Reading an antibody Fv against an excisionase, one mutation at a time

The target is an excisionase from Bdellovibrionota, a small protein from a family best known for helping cut integrated DNA out of a bacterial chromosome. The binder is an antibody Fv, a heavy-chain variable domain paired with a light-chain one. Every structure here, and every gain, loss or tie, is computed rather than measured, and whether any of these designs really binds is unknown. Residues are numbered sequentially along each chain as shown, not by an antibody numbering scheme.

Target sequence: MIETTTERILLNSKELAIKLGVPVNTVYYWVSKNEIPYIKAGKHNRFDYEEVMAYFKQKTQKREFK

Starting design: VH: QVQLQESGPGLVKPSETLSLTCTVSGGSIDDPLLFWGWIRQPPGKGLEWIGSILRSGITWYNPSLKSRVTISVDTSKNQFSLKMNSMTAADTAVYYCARLVLAFDDDVNKIPLQYFDYWGQGTLVTVSS VL: QSALTQPPSVSGAPGQRVAISCTGSSADIGGTSPVHWYQQLPRTAPKLLIYGNSKRASGVPDRFSGSQSGTSASLVITGLQPEDEADYFCQSLESSVAALVFGTGTKVTVL

The two are predicted to dock like this:
Amino acid sequence: MIETTTERILLNSKELAIKLGVPVNTVYYWVSKNEIPYIKAGKHNRFDYEEVMAYFKQKTQKREFK
Amino acid sequence: QVQLQESGPGLVKPSETLSLTCTVSGGSIDDPLLFWGWIRQPPGKGLEWIGSILRSGITWYNPSLKSRVTISVDTSKNQFSLKMNSMTAADTAVYYCARLVLAFDDDVNKIPLQYFDYWGQGTLVTVSS
Amino acid sequence: QSALTQPPSVSGAPGQRVAISCTGSSADIGGTSPVHWYQQLPRTAPKLLIYGNSKRASGVPDRFSGSQSGTSASLVITGLQPEDEADYFCQSLESSVAALVFGTGTKVTVL
Repeated sequence: MIETTTERILLNSKELAIKLGVPVNTVYYWVSKNEIPYIKAGKHNRFDYEEVMAYFKQKTQKREFK
Repeated sequence: QVQLQESGPGLVKPSETLSLTCTVSGGSIDDPLLFWGWIRQPPGKGLEWIGSILRSGITWYNPSLKSRVTISVDTSKNQFSLKMNSMTAADTAVYYCARLVLAFDDDVNKIPLQYFDYWGQGTLVTVSS
Repeated sequence: QSALTQPPSVSGAPGQRVAISCTGSSADIGGTSPVHWYQQLPRTAPKLLIYGNSKRASGVPDRFSGSQSGTSASLVITGLQPEDEADYFCQSLESSVAALVFGTGTKVTVL
């Protein structure tokens, strides 16, 4: 039996804010400026935490090279 | 190369409002992943985080101080500021501004790093009649 | 203000090893939340020393090391030198309220 990737659990904005250690209004701000990857699910935004982490890691690495 | 410098009055009367400004040079305050913080240290005592601000104006504060603290940012002047109401003798301290970095570790099970990598020299604020 | 607990002081002779503990009161602080360390030389601003539990900031000698286990973190100075006489503060994050919390501080005295 071949084991595939595990099902990813998507976070809402409040759950993401807690995991990032920032106020939830910061997450809302980043979404409004397209400065965080998100998935629009109806009226709500969902977040893949590993995708968010990879995005910010790459973005901060580019800042350090400047 | 990034430098932070506090400015403001060194003496404040009891019940009045402290107003301090931090000027940032050698780097831009207009960055969505850098936060800007105020920290204080009473003479001979430890460090207390007051609050932080993002370039957007979004703030978050130490819950114990939140009712009397306002932090603001002016990206056009590359500055951020602290106002603290109702000062008392217990608020006598050296006040620091500092840059708060949000950084990401390879270990996704840990909360991202938040630490202060650049500090201003500090300014003593004395509350006395 | 809630704080991370550190011993008030530690001392050692030149060349000795000293260790400074930093203990949180909640599982979040000092648990899944990384700990950072600052050195404050007399009459100066704090300076970043260790971040992410164990990573040394630029220019910090390798005689400084950090570790973390459970709700406790440790800063170790080996080969203690006179210039290491300073106050040391740990810092972490209480993620539920996005609050930054400093340790109570430790004075290192070089005998």

In its modelled pose, the starting design leans mostly on its heavy chain. CDR-H1 and CDR-H2 sit over the target's first helices and the loops beside them: F35 packs against V22 and W30, I58 against N25 and Y29, and R55 pairs its positive charge with the target's E35. CDR-H3 reaches the later helix, where F104 packs against M53 and F56 and D106 forms a salt bridge with K57. The light chain adds only L93 and A98, which touch G21 and V22. Each variant below changes the parent sequence, meaning the best design so far, and a mutation is carried forward only if the variant is predicted to be better.

Problem: Heavy-chain position 54 lies in CDR-H2. Would the L to W at position 54 variant hurt the binder's grip on the target?

Solution: Yes, it is predicted to weaken binding, so the parent sequence keeps L54. That leucine packs against the target's Y29, whereas the tryptophan has no position the model is sure of. The larger side chain probably fits poorly in the space leucine fills.

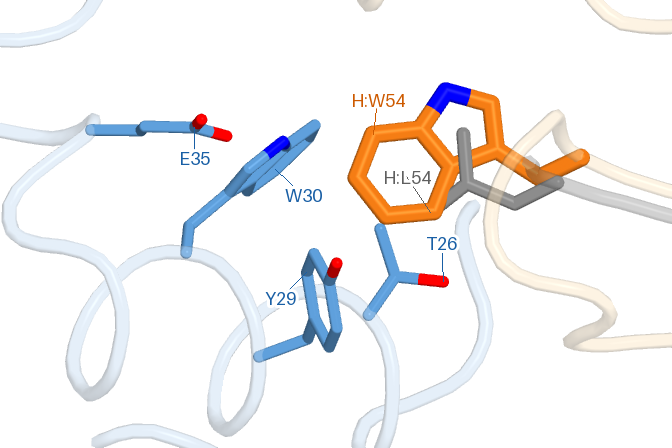
Heavy-chain L to W at position 54, with the old side chain in gray, the new one in orange and target residues T26, Y29, W30 and E35 in blue. Each close-up shows one of several predicted models, with close polar atoms joined by dashes; a bond that most other predictions lack is treated as absent in the text.

Problem: Heavy-chain position 104 lies in CDR-H3. Explain how F to E at position 104 changes binding to the target.

Solution: It erodes binding, by prediction, and F104 stays. The phenylalanine packs against M53 and F56 of the target, while the glutamate cannot be placed with confidence. A charged side chain is likely a poor replacement for a greasy one beside these two hydrophobic residues.

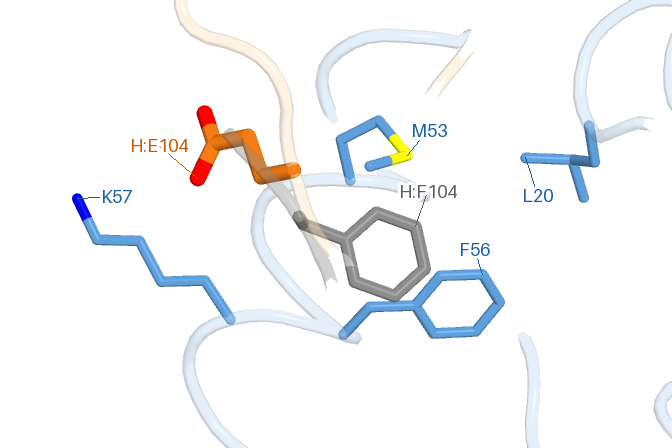
Heavy-chain F to E at position 104, near target residues L20, M53, F56 and K57.

Problem: Heavy-chain position 102 is also in CDR-H3. Does L to I at position 102 favour binding or disfavour it?

Solution: It disfavours it, according to the model, and L102 is retained. The leucine makes only light contact with the target's L20, W30 and T60, and the isoleucine has no reliable placement. The two side chains are equally greasy and nearly equal in size, so the contacts do not explain the drop.

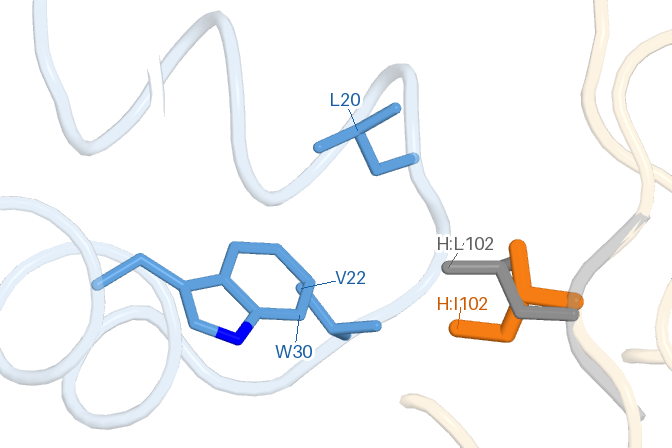
Heavy-chain L to I at position 102, near target residues L20, V22 and W30.

Problem: Heavy-chain position 34 sits in CDR-H1. Does the binder bind the target better with L to I at position 34?

Solution: No, the prediction is worse, and L34 remains. Leucine and isoleucine both pack against the target's R63, so the listed contact survives while the expected binding falls. Nothing in the contacts accounts for it.

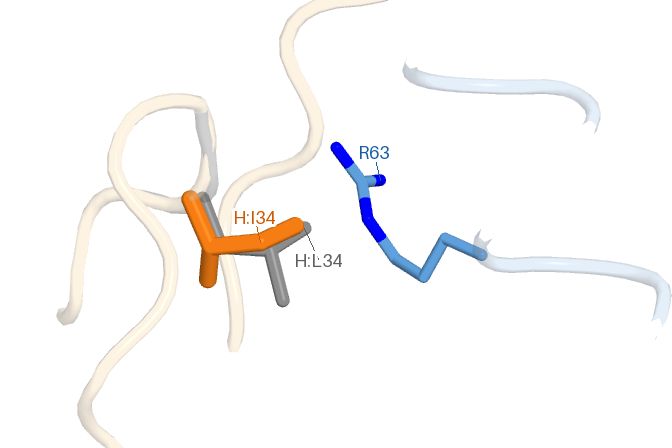
Heavy-chain L to I at position 34, near target residue R63.

Problem: Heavy-chain position 106 is in CDR-H3. Would the D to N at position 106 variant hurt the binder's grip on the target?

Solution: No, binding is expected to hold steady. With no gain to carry forward, the parent sequence keeps D106. The aspartate forms a salt bridge with the target's K57; the asparagine, similar in size but uncharged, makes a hydrogen bond to the same lysine. That remaining polar contact may be enough to offset the lost charge.

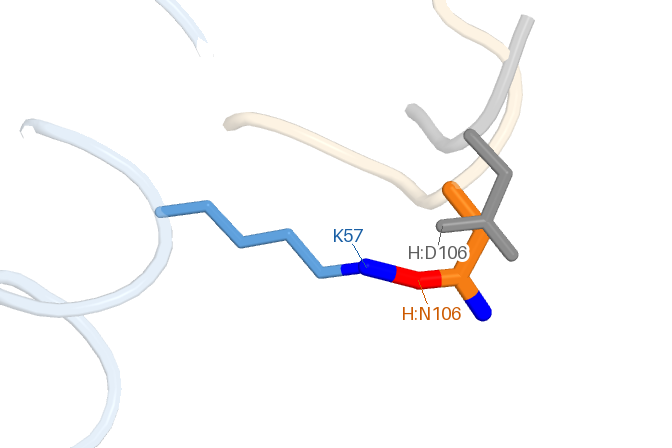
Heavy-chain D to N at position 106, near target residue K57.

Problem: Return to heavy-chain position 104 in CDR-H3, still a phenylalanine. Explain how F to V at position 104 changes binding to the target.

Solution: It boosts binding, by prediction, and V104 joins the parent sequence. Phenylalanine packs against M53 and F56; valine keeps both and adds K57, and the backbone at 104 now hydrogen-bonds to the target's T60. Elsewhere, heavy-chain F35 gains contact with T26. A smaller side chain that is still greasy seems to fit this spot better.

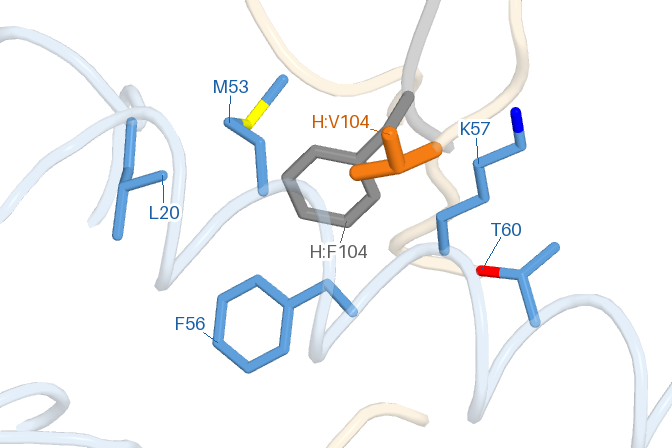
Heavy-chain F to V at position 104, near target residues L20, M53, F56, K57 and T60.

Problem: Two mutations now come together in the heavy chain, L to G at position 34 in CDR-H1 and L to G at position 102 in CDR-H3. Does the pair favour binding or disfavour it?

Solution: It disfavours it strongly in the predictions, and both leucines stay. In the parent sequence, L34 packs against R63, while L102 packs against F56 and hydrogen-bonds to R63 through its backbone. Neither glycine is placed with confidence. Removing two greasy side chains at once plausibly costs contact, but the pair cannot show which loss matters more.

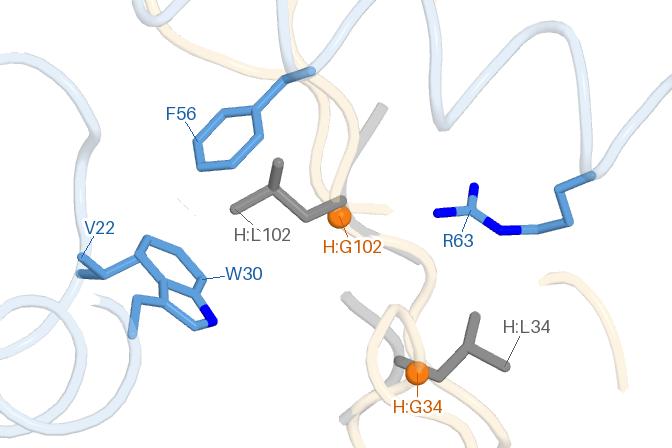
Heavy-chain L to G at positions 34 and 102, laid onto the earlier design's pose, near target residues V22, W30, F56 and R63.

Problem: Heavy-chain position 102 is changed again, this time alone. Does the binder bind the target better with L to F at position 102?

Solution: Yes, the prediction is better, and F102 enters the parent sequence. Leucine packs against F56; phenylalanine keeps that contact, adds V22 and W30, and retains the backbone hydrogen bond to R63. Light-chain L93 also regains G21. There are losses, including L34's contact with R63, F35's with T26 and a backbone hydrogen bond from K110 to Y49. The broad aromatic ring probably earns its place by reaching more of the target's hydrophobic surface.

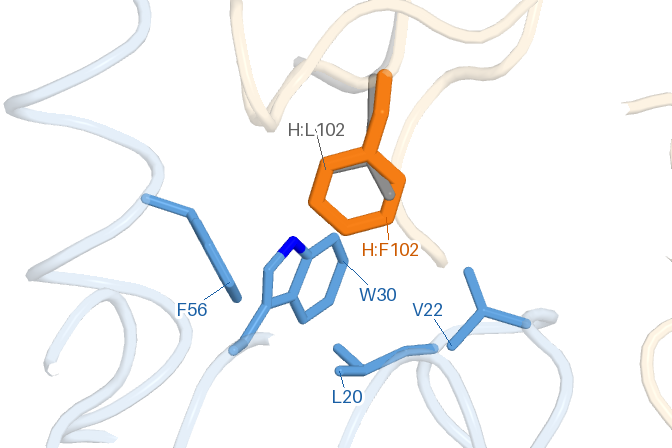
Heavy-chain L to F at position 102, near target residues L20, V22, W30 and F56.

Problem: The next variant combines P to L at position 32 in CDR-H1 with F to I at position 102 in CDR-H3, both in the heavy chain. Would it hurt the binder's grip on the target?

Solution: Yes, it is predicted to weaken binding by a large margin, so P32 and F102 stay. P32 packs against the target's E35 and hydrogen-bonds to W30 through its backbone, and F102 covers V22, W30 and F56. Neither new side chain has a dependable position. Losing the aromatic ring at 102 may contribute, but the two effects are not separated.

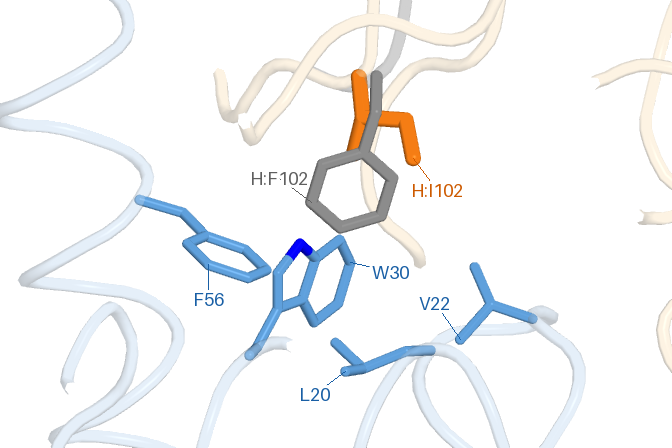
Heavy-chain F to I at position 102, near target residues L20, V22, W30 and F56.

Problem: Heavy-chain position 111 lies in CDR-H3. Explain how I to L at position 111 changes binding to the target.

Solution: It erodes binding, by prediction, and I111 is kept. The isoleucine only grazes K19 and L20 of the target, while the leucine packs more fully against K19. More contact accompanies a poorer result, so the contacts leave this one unexplained.

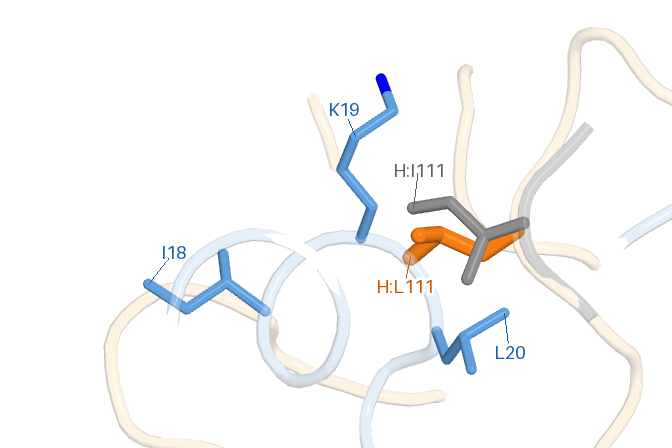
Heavy-chain I to L at position 111, near target residues I18, K19 and L20.

Problem: Two heavy-chain mutations are paired here, F to V at position 35 in CDR-H1 and I to W at position 111 in CDR-H3. Do they favour binding or disfavour it?

Solution: They disfavour it, with a large predicted loss, and neither is adopted. F35 packs against the target's W30, and I111 lightly touches K19 and L20; both replacements lack a trustworthy placement. Trading an aromatic ring for a small side chain opposite W30 may be part of the cost, though the pair does not isolate it.

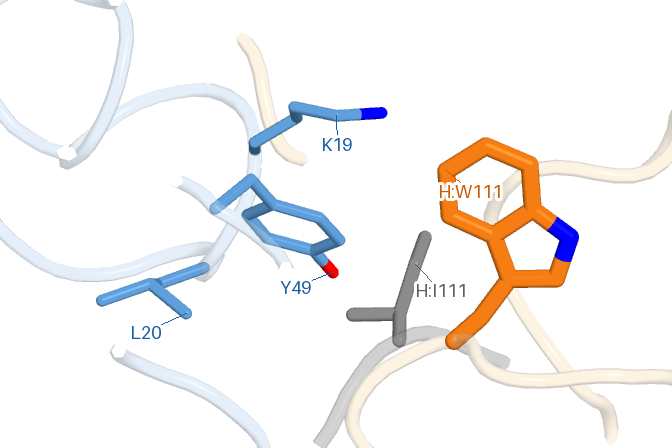
Heavy-chain I to W at position 111, near target residues K19, L20 and Y49.

Problem: Attention moves to the light chain, where position 95 lies in CDR-L3. Does the binder bind the target better with S to T at position 95?

Solution: No, the prediction is about the same, and S95 stays. Serine and threonine both make only slight contact with the target's I18 and G21. Heavy-chain K110 regains its backbone hydrogen bond to Y49, with no visible benefit. The added methyl group is small, and it seems to change little.

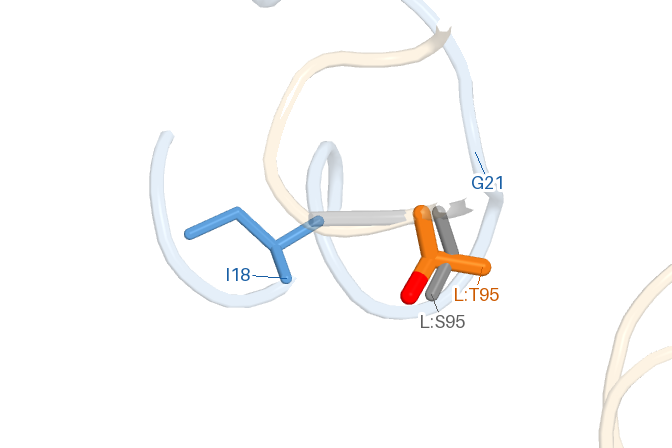
Light-chain S to T at position 95, near target residues I18 and G21.

Problem: Heavy-chain position 104 in CDR-H3 now holds valine. Would the V to G at position 104 variant hurt the binder's grip on the target?

Solution: Yes, it is predicted to weaken binding greatly, and V104 remains. Valine packs against M53, F56 and K57, with a backbone hydrogen bond to T60; glycine leaves only faint contact with all four. L34 regains R63 and K110 regains Y49, yet neither makes up the difference. Glycine has no side chain to fill the space, which likely explains the fall.

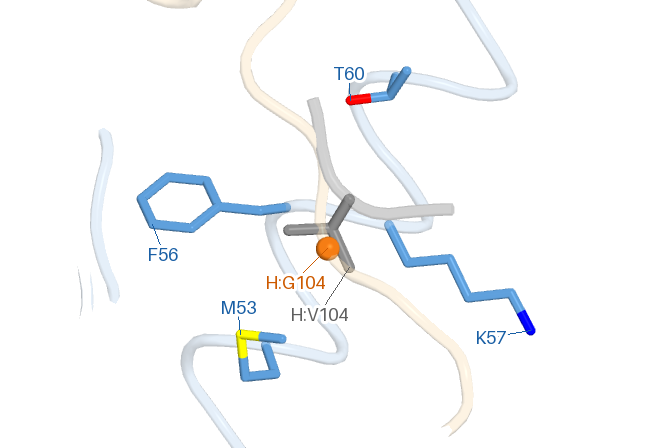
Heavy-chain V to G at position 104, near target residues M53, F56, K57 and T60.

Problem: This variant joins V to W at heavy-chain position 104 with Y to W at light-chain position 51, a framework residue. Explain how the pair changes binding to the target.

Solution: It erodes binding badly, by prediction, and both parent residues stay. W104 still packs against M53 and K57 but loses F56 and the backbone hydrogen bond to T60. In the light chain, Y51 only brushes the target's E64, and W51 makes no steady contact. New contacts from F35, K110 and Q114 do not rescue the variant. Tryptophan is probably too bulky at 104, although the pairing leaves some doubt.

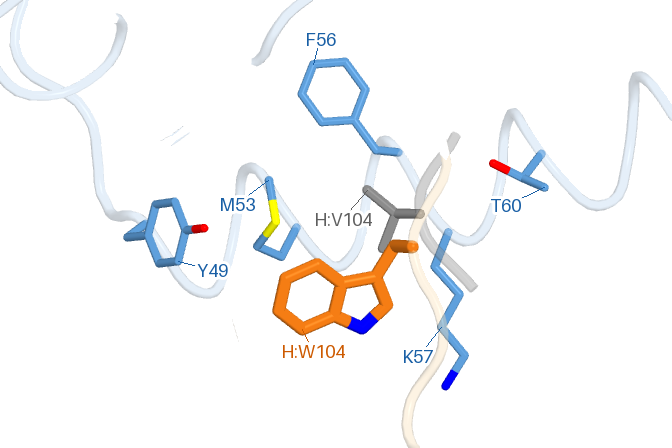
Heavy-chain V to W at position 104, near target residues Y49, M53, F56, K57 and T60.

Problem: Heavy-chain position 106 in CDR-H3 is still aspartate. Does D to Y at position 106 favour binding or disfavour it?

Solution: It disfavours it, in the model's estimate, and D106 is kept. In the current parent sequence the aspartate only lightly touches K57 and Q61. The tyrosine gains plenty: its side chain hydrogen-bonds to the backbone of E50 and A54, and it packs against M53 and K57. Those gains do not explain a loss. Since uncharged asparagine held steady here earlier, size is a likelier culprit than missing charge.

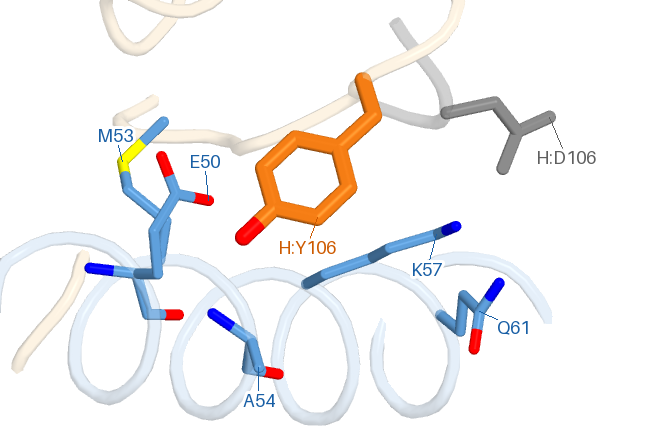
Heavy-chain D to Y at position 106, near target residues E50, M53, A54, K57 and Q61.

Problem: Two heavy-chain mutations arrive together, P to S at position 32 in CDR-H1 and L to F at position 54 in CDR-H2. Does the binder bind the target better with them?

Solution: Yes, the prediction is better, and S32 and F54 both enter the parent sequence. S32 keeps the backbone hydrogen bond to W30 but gives up packing against E35. F54 packs against T26 and Y29, just as L54 does. Nearby, R55 regains its salt bridge with E35, and F35 gains V22 and T26, while I58 loses Y29 and light-chain L93 loses G21. An aromatic ring may suit the space beside Y29, but the credit cannot be divided between the two.

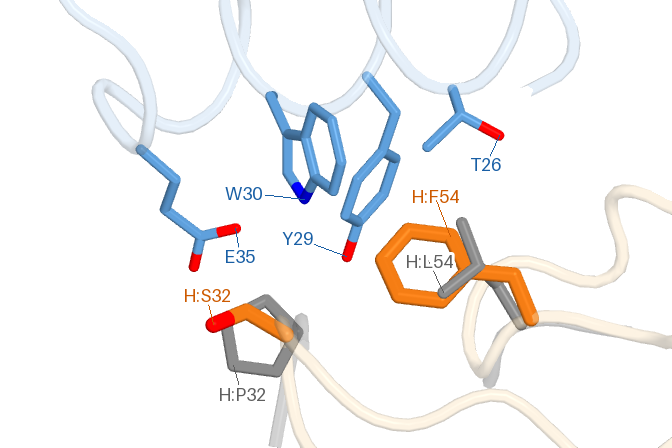
Heavy-chain P to S at position 32 and L to F at position 54, near target residues T26, Y29, W30 and E35.

Problem: Two CDR-H3 mutations are combined in the heavy chain, V to Y at position 104 and V to D at position 108. Would this variant hurt the binder's grip on the target?

Solution: Yes, it is predicted to weaken binding, and both valines stay. Y104 keeps every contact V104 has, with M53, F56, K57 and T60. D108, however, has no steady contact, where V108 packs against M53. F102 gains L20 without reversing the result. A charged side chain is a poor match for M53, so position 108 may carry much of the loss, though neither mutation is tested alone.

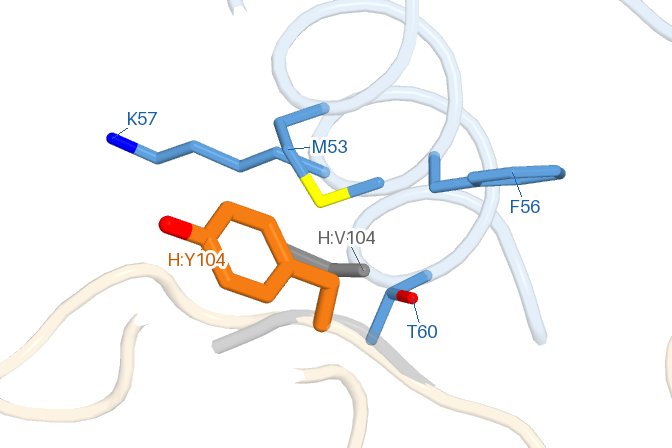
Heavy-chain V to Y at position 104, near target residues M53, F56, K57 and T60.

The best design overall is therefore the parent sequence as it now stands, with four heavy-chain mutations from the start: P to S at 32, L to F at 54, L to F at 102 and F to V at 104. It is predicted to be far better than the starting design, and its modelled interface is a confident one.

Final design: VH: QVQLQESGPGLVKPSETLSLTCTVSGGSIDDSLLFWGWIRQPPGKGLEWIGSIFRSGITWYNPSLKSRVTISVDTSKNQFSLKMNSMTAADTAVYYCARLVFAVDDDVNKIPLQYFDYWGQGTLVTVSS VL: QSALTQPPSVSGAPGQRVAISCTGSSADIGGTSPVHWYQQLPRTAPKLLIYGNSKRASGVPDRFSGSQSGTSASLVITGLQPEDEADYFCQSLESSVAALVFGTGTKVTVL

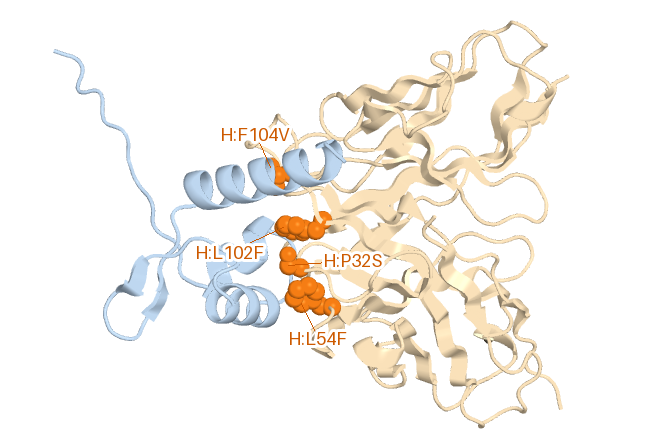
The whole final complex, with the target in pale blue, the binder in pale orange and the side chains that differ from the start as orange spheres.

What does this target want from a binder? The predictions favor a heavy chain that covers two neighbouring hydrophobic patches. Around V22, W30 and F56, they favor a broad aromatic side chain at heavy-chain position 102: phenylalanine improves on leucine, and isoleucine does not. F35, which also packs against W30, looks worth keeping, though its only replacement came with a second mutation. Around M53 and F56, position 104 favors a compact, greasy side chain. Valine beats phenylalanine, glycine leaves the space empty, glutamate brings unwanted charge, and the bulkier tryptophan and tyrosine fare worse in variants that also change another residue. Valine at 108 seems worth keeping beside M53, with the same caution.

Beside Y29, position 54 accepts phenylalanine, in company with serine at 32, but not tryptophan. R55 offers a positive charge to the target's E35, a sensible pairing that no variant tests. Near K57, position 106 tolerates aspartate or asparagine, and the larger tyrosine is best avoided. Positions 34 and 111 are best left as leucine and isoleucine, even though the contacts do not say why. The light chain plays a smaller part, and swapping serine for threonine at its position 95 changes little. The broader lesson is that more contacts do not guarantee a better prediction: the size and character of each side chain have to suit the place it fills.